The target is a histidine triad nucleotide-binding protein from Bacteria candidate phyla, or possibly one domain of it.

Target sequence: MNDEPNNCVFCKIVAGGAITPVRYEDDDIIAVDNLYPDAPVHVIVITKKHLVSLDSLEEADRDLAGKVLLVCKKVAADMHIAENGYRVVTNVGKWGGQAIPHLHFHVLGGAPLSERVGLAVAEEEVPVPAKTTEKST

The binder is a helical miniprotein of 76 residues.

Starting sequence: GEEEPESEDEAFRRRLMEAFREMLRRLARQRYGGDPTEEDVRRLLEEMSDRQREVLMELMMIQYDDREFRRLFRRR

Predicted structure:
């Protein structure tokens, strides 16, 4: 899939397909609002180069990697979340929560963020309330 | 009767269409402000390029699949 640009939704955004507000753009990076935000401010900072994830970075990408972090900082300032604090997240692989195999960073803020990280729990294990078991015939 | 139980395929299509309508209203609110009308949604779709429509559909399907995963796995 990485070698099929027509099948990558983030490559389509890079090519002019953004449908949400663009908060930053230059030759290497575009940042857009997440369509389904998890916080009052939730911006996706996307590398224009199609790299699958953080795991795909090489030494030659050092300047790009540093630039991405500085863009995350600028986006947080422009969105007015720098003073109270924000979170920057990049996910690697399915169990890391990566849904789209194109390197991107979430910038989240505007309200207190949960500190909880952990495993997903299957719903079928929901405890039933204590049931009074009465012996009957 | 004429009232038949909704099949799994029909339920899937209904939830998908509901997600799609919600997505369009969200974008229309962002674009035009206020409480978007059906005409606002139609105008939004007409103004989109083919690439933007592709992005919309792909993001919706990705998010819908993630929602189905979360619906099956409730977090504590």
């Amino acid at each position: 899939m990485n070698d099929e640009p027509n099948n990558c939704v983030f490559c389509k955004i890079v090519a002019g397909g953004a449908i949400t507000p663009v908060r930053y753009e230059d030759d290497d990076i575009i940042a857009v609002d997440n369509l389904y935000p998890d916080a009052p401010v939730h911006v996706i900072v996307i590398t224009k180069k199609h790299l699958v994830s953080l795991d795909s970075l090489e030494e030659a990408d050092r300047d790009l990697a540093g630039k991405v972090l500085l863009v995350c900082k600028k986006v947080a300032a422009d969105m007015h979340i720098a003073e109270n604090g924000y979170r920057v997240v990049t996910n690697v692989g399915k169990w890391g929560g990566q849904a789209i195999p194109h390197l991107h960073f979430h910038v989240l803020g505007g309200a207190p963020l949960s500190e909880r990280v952990g495993l997903a729990v299957a719903e079928e294990e929901v405890p039933v309330p204590a049931k009074t078991t009465e012996k009957s015939t | 009767g004429e009232e038949e139980p909704e099949s799994e395929d029909e339920a899937f299509r209904r939830r998908l269409m509901e997600a799609f309508r919600e997505m369009l209203r969200r974008l229309a609110r962002q674009r035009y402000g206020g409480d978007p009308t059906e005409e606002d949604v139609r105008r939004l779709l007409e103004e989109m390029s083919d690439r933007q429509r592709e992005v919309l559909m792909e993001l919706m399907m990705i998010q819908y699949d993630d929602r189905e995963f979360r619906r099956l796995f409730r977090r504590r």

The site on the target includes a helix bearing Val9, Lys12, Ile13 and Ala15, the loop from Gly16 to Pro21, and a second loop bearing Leu35, Tyr36, Pro37 and Asp38. The binder meets it mainly with its first and third helices.

All structures and binding effects described here are computed, and none has been measured. Each mutant is made from and compared with the working design, the best sequence up to that point, and its mutations are kept only if it does better.

## Mutant 1

The binder takes asparagine in place of Glu58, histidine in place of Arg71, glutamine in place of Arg74 and isoleucine in place of Arg76. The combination is predicted to be neutral. Asn58 still touches target Val9, but the salt bridges from binder positions 54 and 58 to target Lys12 disappear, suggesting that this charge pairing is dispensable here. The three arginines had little or no target contact.

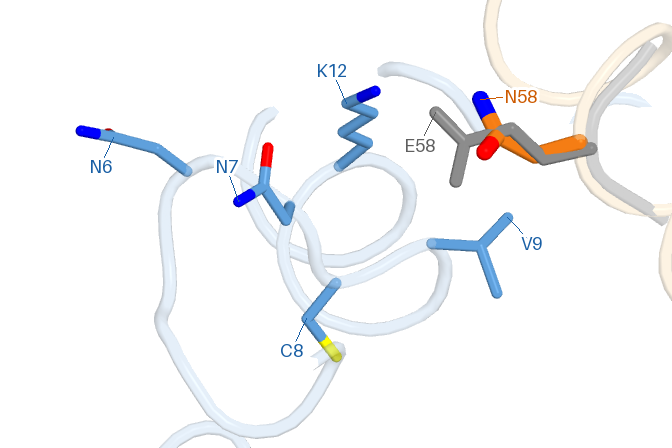
Asparagine in place of binder Glu58 near target Val9 and Lys12, with the old side chain gray, the new one orange and target residues blue. Dashes in these pictures mark polar contacts in a single prediction; a bond that most other predictions lack is treated as absent in the text.

## Mutant 2

With methionine in place of Gln63 and lysine in place of Arg75, predicted binding is essentially unchanged. Methionine lies against target Tyr36 as glutamine did, so this contact seems not to need an amide. Position 75 stays off the interface.

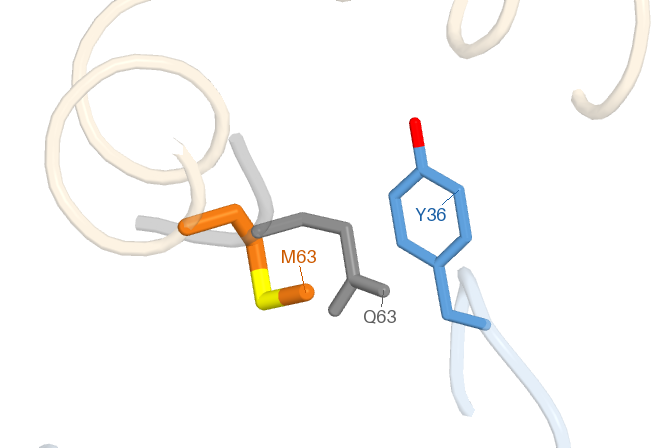
Methionine in place of binder Gln63, beside target Tyr36.

## Mutant 3

Valine in place of Ala19 and arginine in place of Phe73 are together predicted to be beneficial, and this becomes the working design. Neither contact explains the gain: position 19 only grazes target Tyr36 before and after, and position 73 loses a faint touch on target Val121 and Ala122. However, the binder shifts, and its Arg26 and Glu58 gain hydrogen bonds to the backbone of target Leu35 and Val9, respectively. The benefit may come from this new seating.

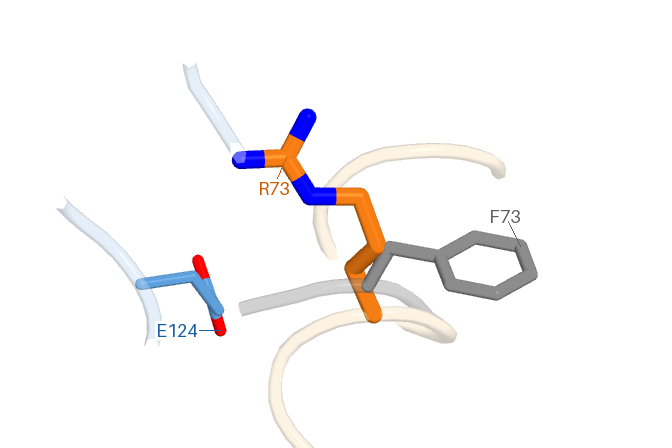
Arginine in place of binder Phe73 near target Glu124, with the old binder superimposed on the new pose.

## Mutant 4

Methionine in place of Leu27, with phenylalanine in place of Gln52, is predicted to be strongly deleterious. The complex cannot be modelled reliably, so only the old contacts offer clues. Binder Leu27 rests on target Ile19 and Leu35, while binder Gln52 lies along target Gly17 and Ile19 and hydrogen-bonds to the backbone of Ala18. A phenylalanine side chain cannot make that bond.

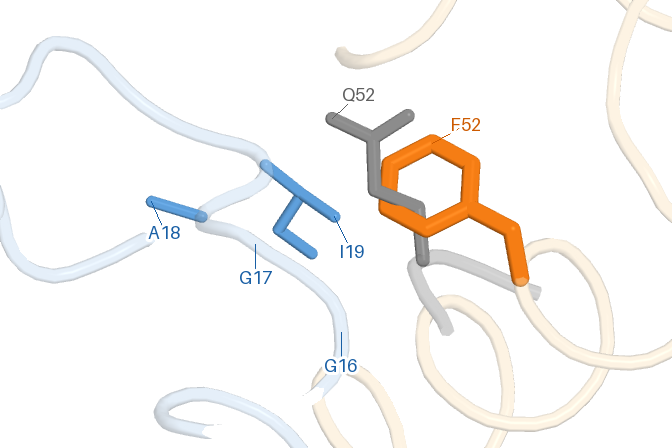
Phenylalanine in place of binder Gln52, by the target loop from Gly16 to Ile19.

## Mutant 5

Glutamine in place of Leu27 and asparagine in place of Gln52 give much weaker predicted binding, with no trustworthy placement of the binder. Asparagine retains the amide but is one carbon shorter and may not reach the target backbone. Glutamine brings a polar group to a nonpolar patch, so either mutation could be responsible.

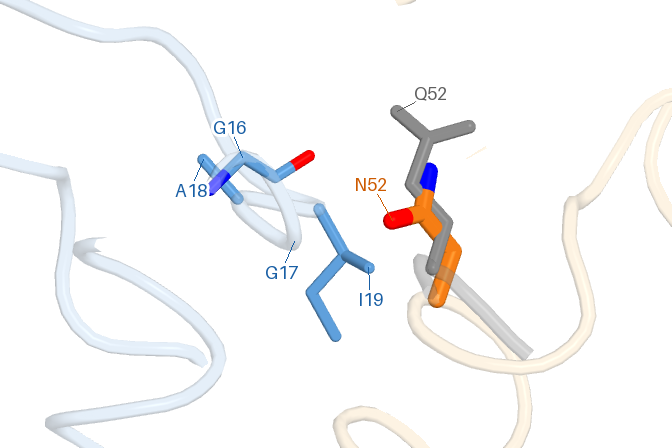
Asparagine in place of binder Gln52, shown with target Gly16, Gly17, Ala18 and Ile19.

## Mutant 6

With leucine in place of Arg51 and aspartate in place of Glu58, the binder is predicted to bind more tightly, and both mutations enter the working design. Arg51 touched target Lys12 and Gly17; leucine also covers Ala15 and Gly16. It plausibly suits these small residues and removes a positive charge beside the lysine. Asp58 keeps the salt bridge to target Lys12 but loses the hydrogen bond to Val9, and binder Gln30 now meets target Pro21. The two mutations' shares cannot be separated.

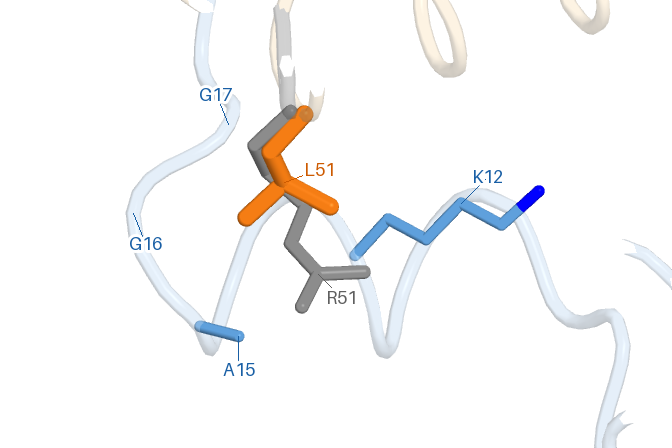
Leucine in place of binder Arg51, with target Lys12, Ala15, Gly16 and Gly17.

## Mutant 7

This mutant has isoleucine in place of Leu51, arginine in place of Gln52, proline in place of Glu54 and isoleucine in place of Arg74. The predicted effect is strongly negative, and the binding arrangement is uncertain. Proline cannot pair with target Lys12 as Glu54 did and may distort the third helix, while the bond from binder Gln52 to the target backbone is also at risk.

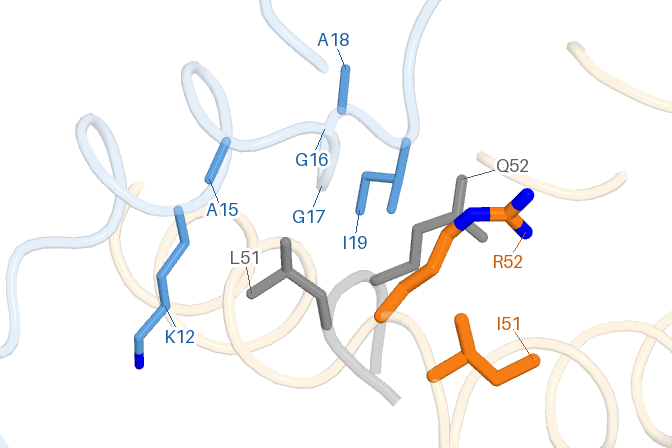
Isoleucine in place of binder Leu51 and arginine in place of Gln52, overlaid on the earlier pose near target Lys12 and Ala15 to Ile19.

## Mutant 8

Valine in place of Glu22, arginine in place of Leu51, histidine in place of Leu56 and glutamate in place of Gln63 are heavily disfavored by the calculation. Position 22 largely lets go of target Tyr36, but the others keep their partners, so contacts alone explain little. Chemistry may matter more: polar histidine now faces target Ile19, and a positive charge returns beside target Lys12.

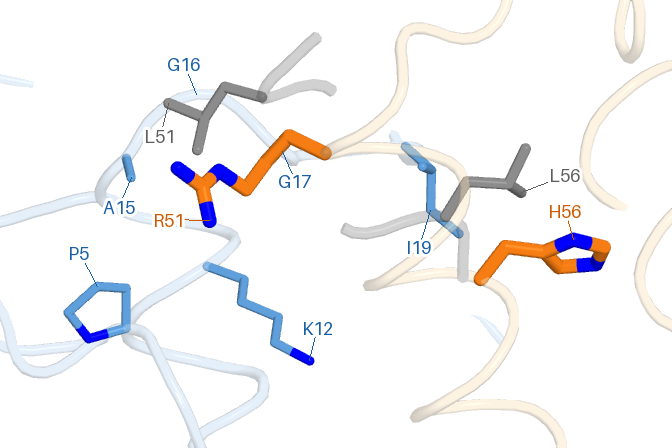
Arginine in place of binder Leu51 and histidine in place of Leu56, near target Lys12, Ala15 and Ile19.

## Mutant 9

With arginine in place of Leu27 and valine in place of Leu51, predicted binding is weaker. Arg27 gains a hydrogen bond to the backbone of target Ile19 but leaves target Leu35, and binder Arg26 loses its own bond to Leu35. The shorter Val51 no longer reaches target Ala15 or Gly16. The new hydrogen bond apparently fails to repay these losses.

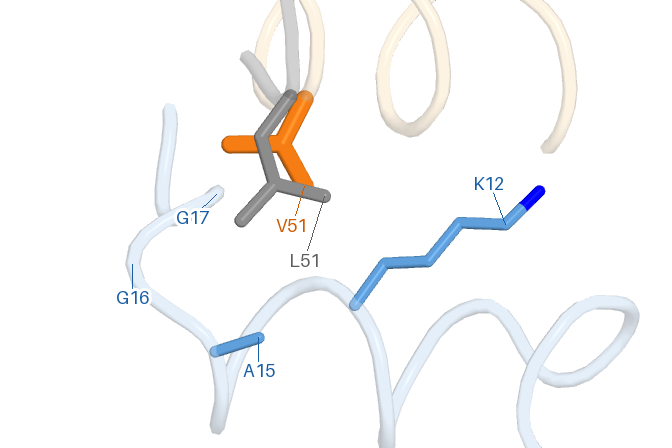
Valine in place of binder Leu51, shown with target Lys12 and Ala15 to Gly17.

## Mutant 10

Here the binder carries arginine in place of Glu22, glutamate in place of both Leu27 and Gln52, and isoleucine in place of Leu56. It is predicted to bind far more weakly. The binder shifts, Arg22 finds no stable partner, and Glu27 only skims the target. Ile56 stays on target Ile19, but Glu52 loses the bond to target Ala18. Unlike glutamine, a charged glutamate side chain cannot donate a hydrogen bond, which may contribute.

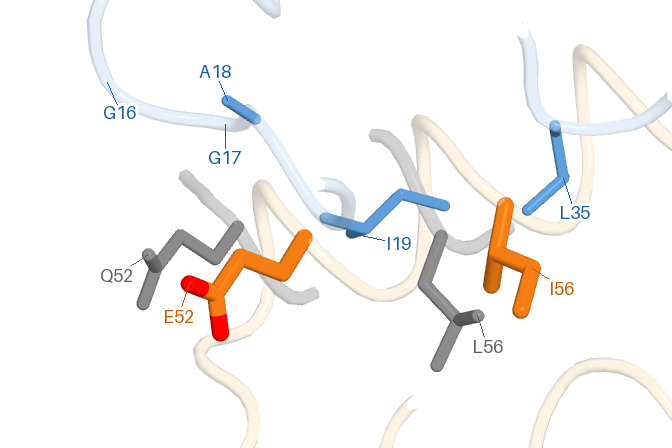
Glutamate in place of binder Gln52 and isoleucine in place of Leu56, near target Gly16 to Ile19 and Leu35.

## Mutant 11

The calculation strongly disfavors valine in place of Glu54 combined with isoleucine in place of Val55, and yields no dependable model of the complex. Binder Val55 nestles among target Val9, Lys12, Ile13, Gly17 and Ile19, where even one extra carbon might not fit. Val54 also removes a salt-bridge partner for target Lys12.

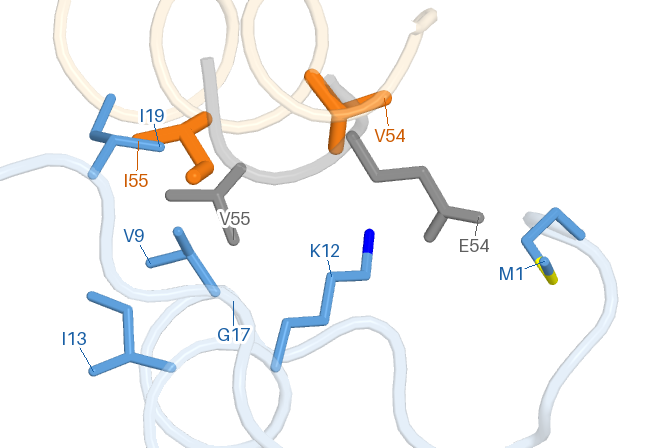
Valine in place of binder Glu54 and isoleucine in place of Val55, overlaid on the earlier pose near target Val9, Lys12, Ile13 and Ile19.

## Mutant 12

Tryptophan in place of Glu54 and tyrosine in place of Val55 have a large negative predicted effect. Trp54 touches target Lys12 without a salt bridge. Tyr55 loses target Gly17, and binder Leu59 moves from target Val9 and Ile19 to Leu35, as though the bulky rings were displacing the helix.

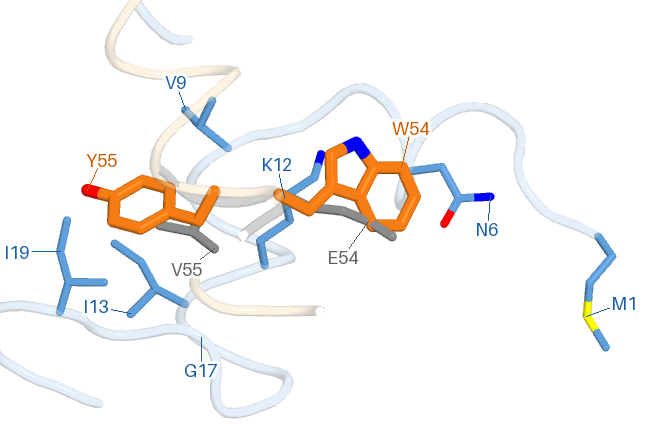
Tryptophan in place of binder Glu54 and tyrosine in place of Val55, among target Val9, Lys12, Ile13, Gly17 and Ile19.

## Mutant 13

Tyrosine in place of Val55 now accompanies valine in place of Gln63, tryptophan in place of Arg67 and histidine in place of Arg70. Predicted binding is much weaker. Val63 still meets target Tyr36, while Trp67 and His70 have no lasting contact. As in mutant 12, Tyr55 misses target Gly17 and binder Leu59 leaves target Val9. Even the unmutated Glu54 loses its salt bridge, strengthening the inference that position 55 has little spare room.

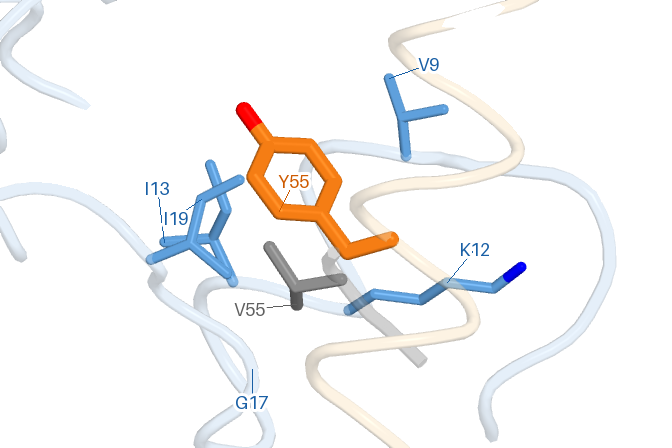
Tyrosine in place of binder Val55, with target Val9, Lys12, Ile13, Gly17 and Ile19.

## Mutant 14

Leucine in place of Gln52, paired with phenylalanine in place of Leu59, is predicted to be highly deleterious, leaving the binder's position in doubt. Leucine cannot reproduce the side-chain bond to target Ala18, and phenylalanine may crowd target Val9 and Ile19, where Leu59 sat.

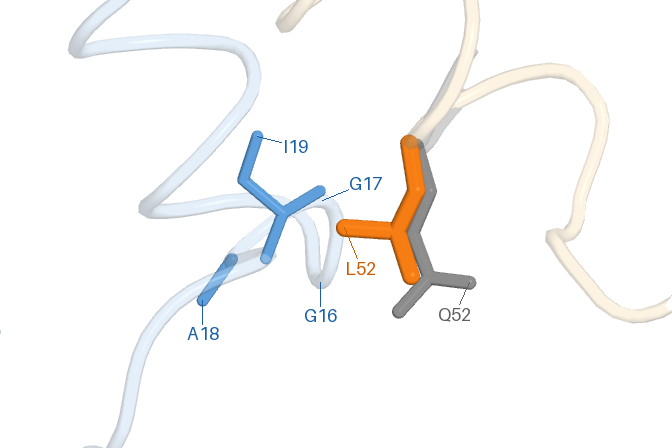
Leucine in place of binder Gln52, overlaid on the earlier pose beside target Gly16 to Ile19.

## Mutant 15

Leucine in place of Arg26 and valine in place of Leu51 leave predicted binding about where it was. Leu26 gives up the backbone hydrogen bond but still covers target Leu35 and Tyr36, and binder Glu22 gains a bond to Tyr36. Val51 again loses target Ala15 and Gly16. Unless these effects cancel, valine is tolerated, which points to Arg27 as the likelier liability in mutant 9.

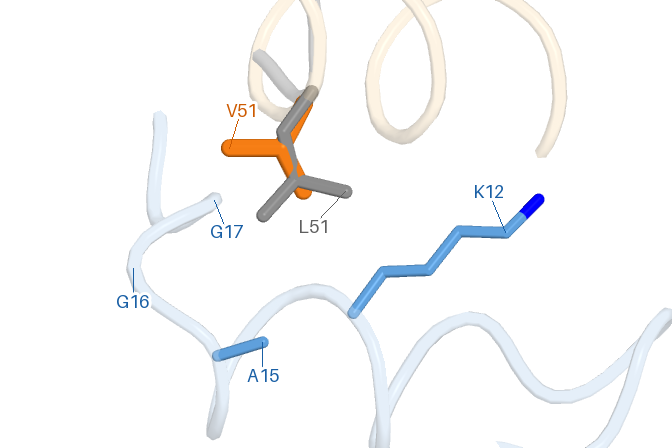
Valine in place of binder Leu51, near target Lys12, Ala15, Gly16 and Gly17.

## Mutant 16

For alanine in place of Arg26 and tyrosine in place of Leu56, the predicted effect is negative. Ala26 touches target Leu35 but loses the hydrogen bond and the contact with Tyr36. Since leucine was tolerated without that bond, lost bulk seems the more plausible cost. Tyr56 remains on target Ile19, yet binder Gln30 leaves target Pro21, so the larger ring may contribute too.

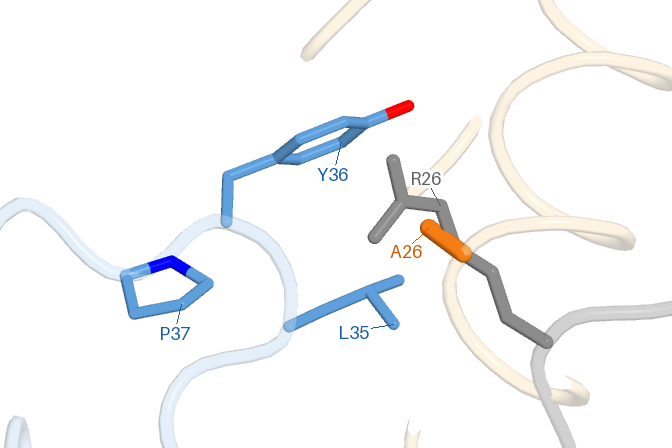
Alanine in place of binder Arg26, with target Leu35, Tyr36 and Pro37.

## Mutant 17

With tyrosine in place of Leu27 and phenylalanine in place of Leu51, the binder is predicted to bind much more weakly. Tyr27 keeps target Ile19 but loses Leu35, and Phe51 retains only target Ala15. Both rings touch less of the target than the leucines did, suggesting a poorer match in shape.

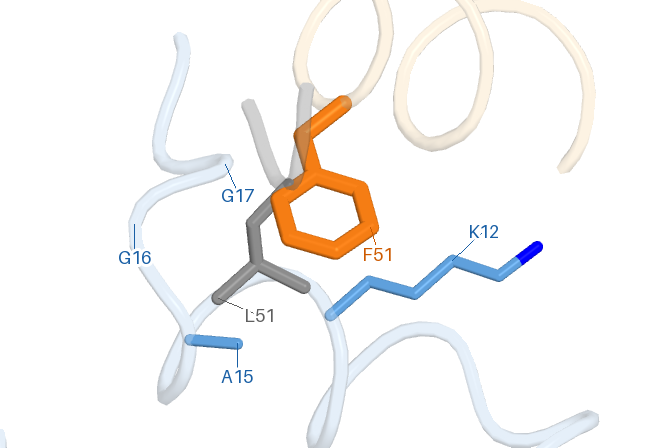
Phenylalanine in place of binder Leu51, by target Lys12 and Ala15 to Gly17.

## Mutant 18

Arginine in place of Glu22, isoleucine in place of Asp66, asparagine in place of Arg67 and arginine in place of Phe69 are favored by the calculation, and all four join the working design. Arg22 and Asn67 both lie against target Tyr36 and hydrogen-bond to it, where Glu22 made no such bond and Arg67 only brushed it. Ile66 adds a nonpolar contact with target Ala99, which Asp66 lacked, while position 69 stays clear. Binder Arg70 also gains a salt bridge to target Asp38, and binder Arg26 trades Tyr36 and its backbone bond for contact with Pro37.

The wider interface probably explains the gain, though no single mutation can be credited. Arg22 had no partner in mutant 10, so its role appears to depend on context.

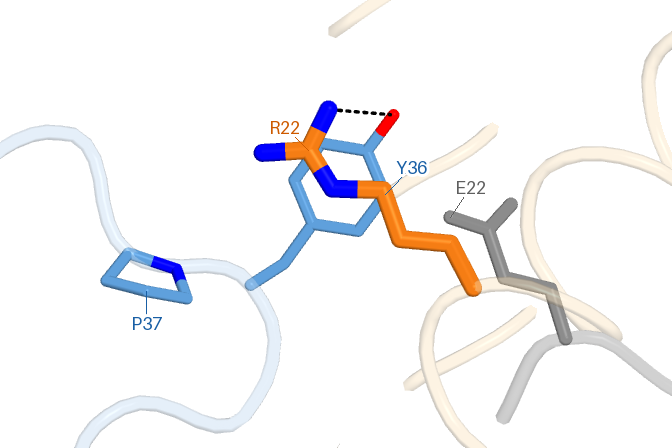
Arginine in place of binder Glu22, beside target Tyr36 and Pro37.

## Mutant 19

Methionine in place of Leu51, with alanine in place of Ile66, is predicted to be deleterious. Met51 loses target Gly16, and Ala66 no longer reaches target Ala99. Binder Val19 also leaves target Tyr36, and Asn67 loses its hydrogen bond to that ring's residue, suggesting that the recently added contacts support one another.

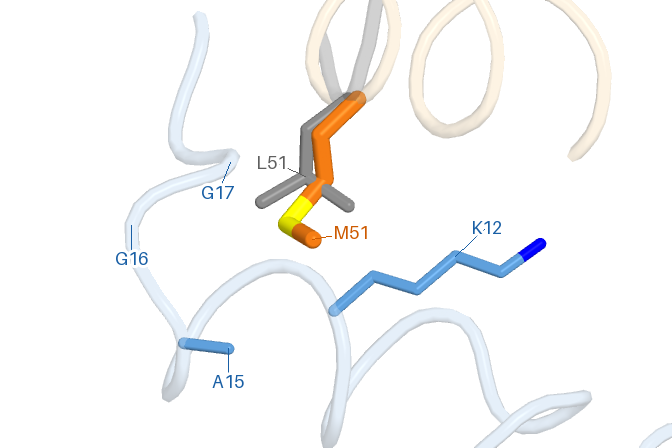
Methionine in place of binder Leu51, with target Lys12, Ala15, Gly16 and Gly17.

## The resulting design

The best design is mutant 18, which also carries the mutations of mutants 3 and 6. It is predicted to bind far more tightly than the starting design, with a confidently modelled interface.

Final sequence: GEEEPESEDEAFRRRLMEVFRRMLRRLARQRYGGDPTEEDVRRLLEEMSDLQREVLMDLMMIQYDINERRRLRRRR

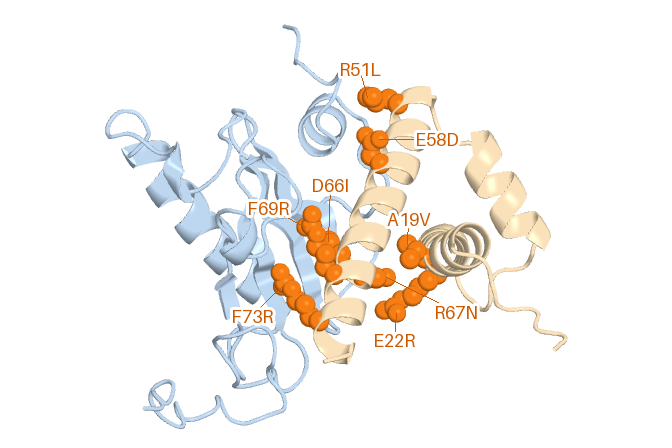
The final complex, with the target pale blue, the binder pale orange and side chains that differ from the start as orange spheres.

## What this target wants

The predictions favor a compact, mostly nonpolar fit against the target's Val9 to Ile19 stretch. Binder Val55 sits at its center, flanked by Leu56 and Leu59, while Gln52 bonds to the target backbone and Leu27 spans target Ile19 and Leu35. Every mutant altering any of these five fared worse, although each carried other mutations too. Leucine suits position 51, with valine apparently tolerated. Binder Glu54 and Asp58 complement target Lys12, but their salt bridges appear less critical.

Around target Tyr36, the calculation favors nonpolar contact from binder Val19 and Met23, together with hydrogen bonds from Arg22 and Asn67. Position 26 seems to need a sizable side chain, such as arginine or leucine, and position 63 accepts glutamine or methionine. Binder Ile62 and Ile66 extend the interface to target Ile100 and Ala99, and Arg70 pairs with target Asp38.

The predictions argue against aromatic rings at binder positions 27, 51, 55, 56 and 59, polar or charged groups at 27 and 56, proline at 54, alanine at 26 or 66, and any tested replacement for Gln52.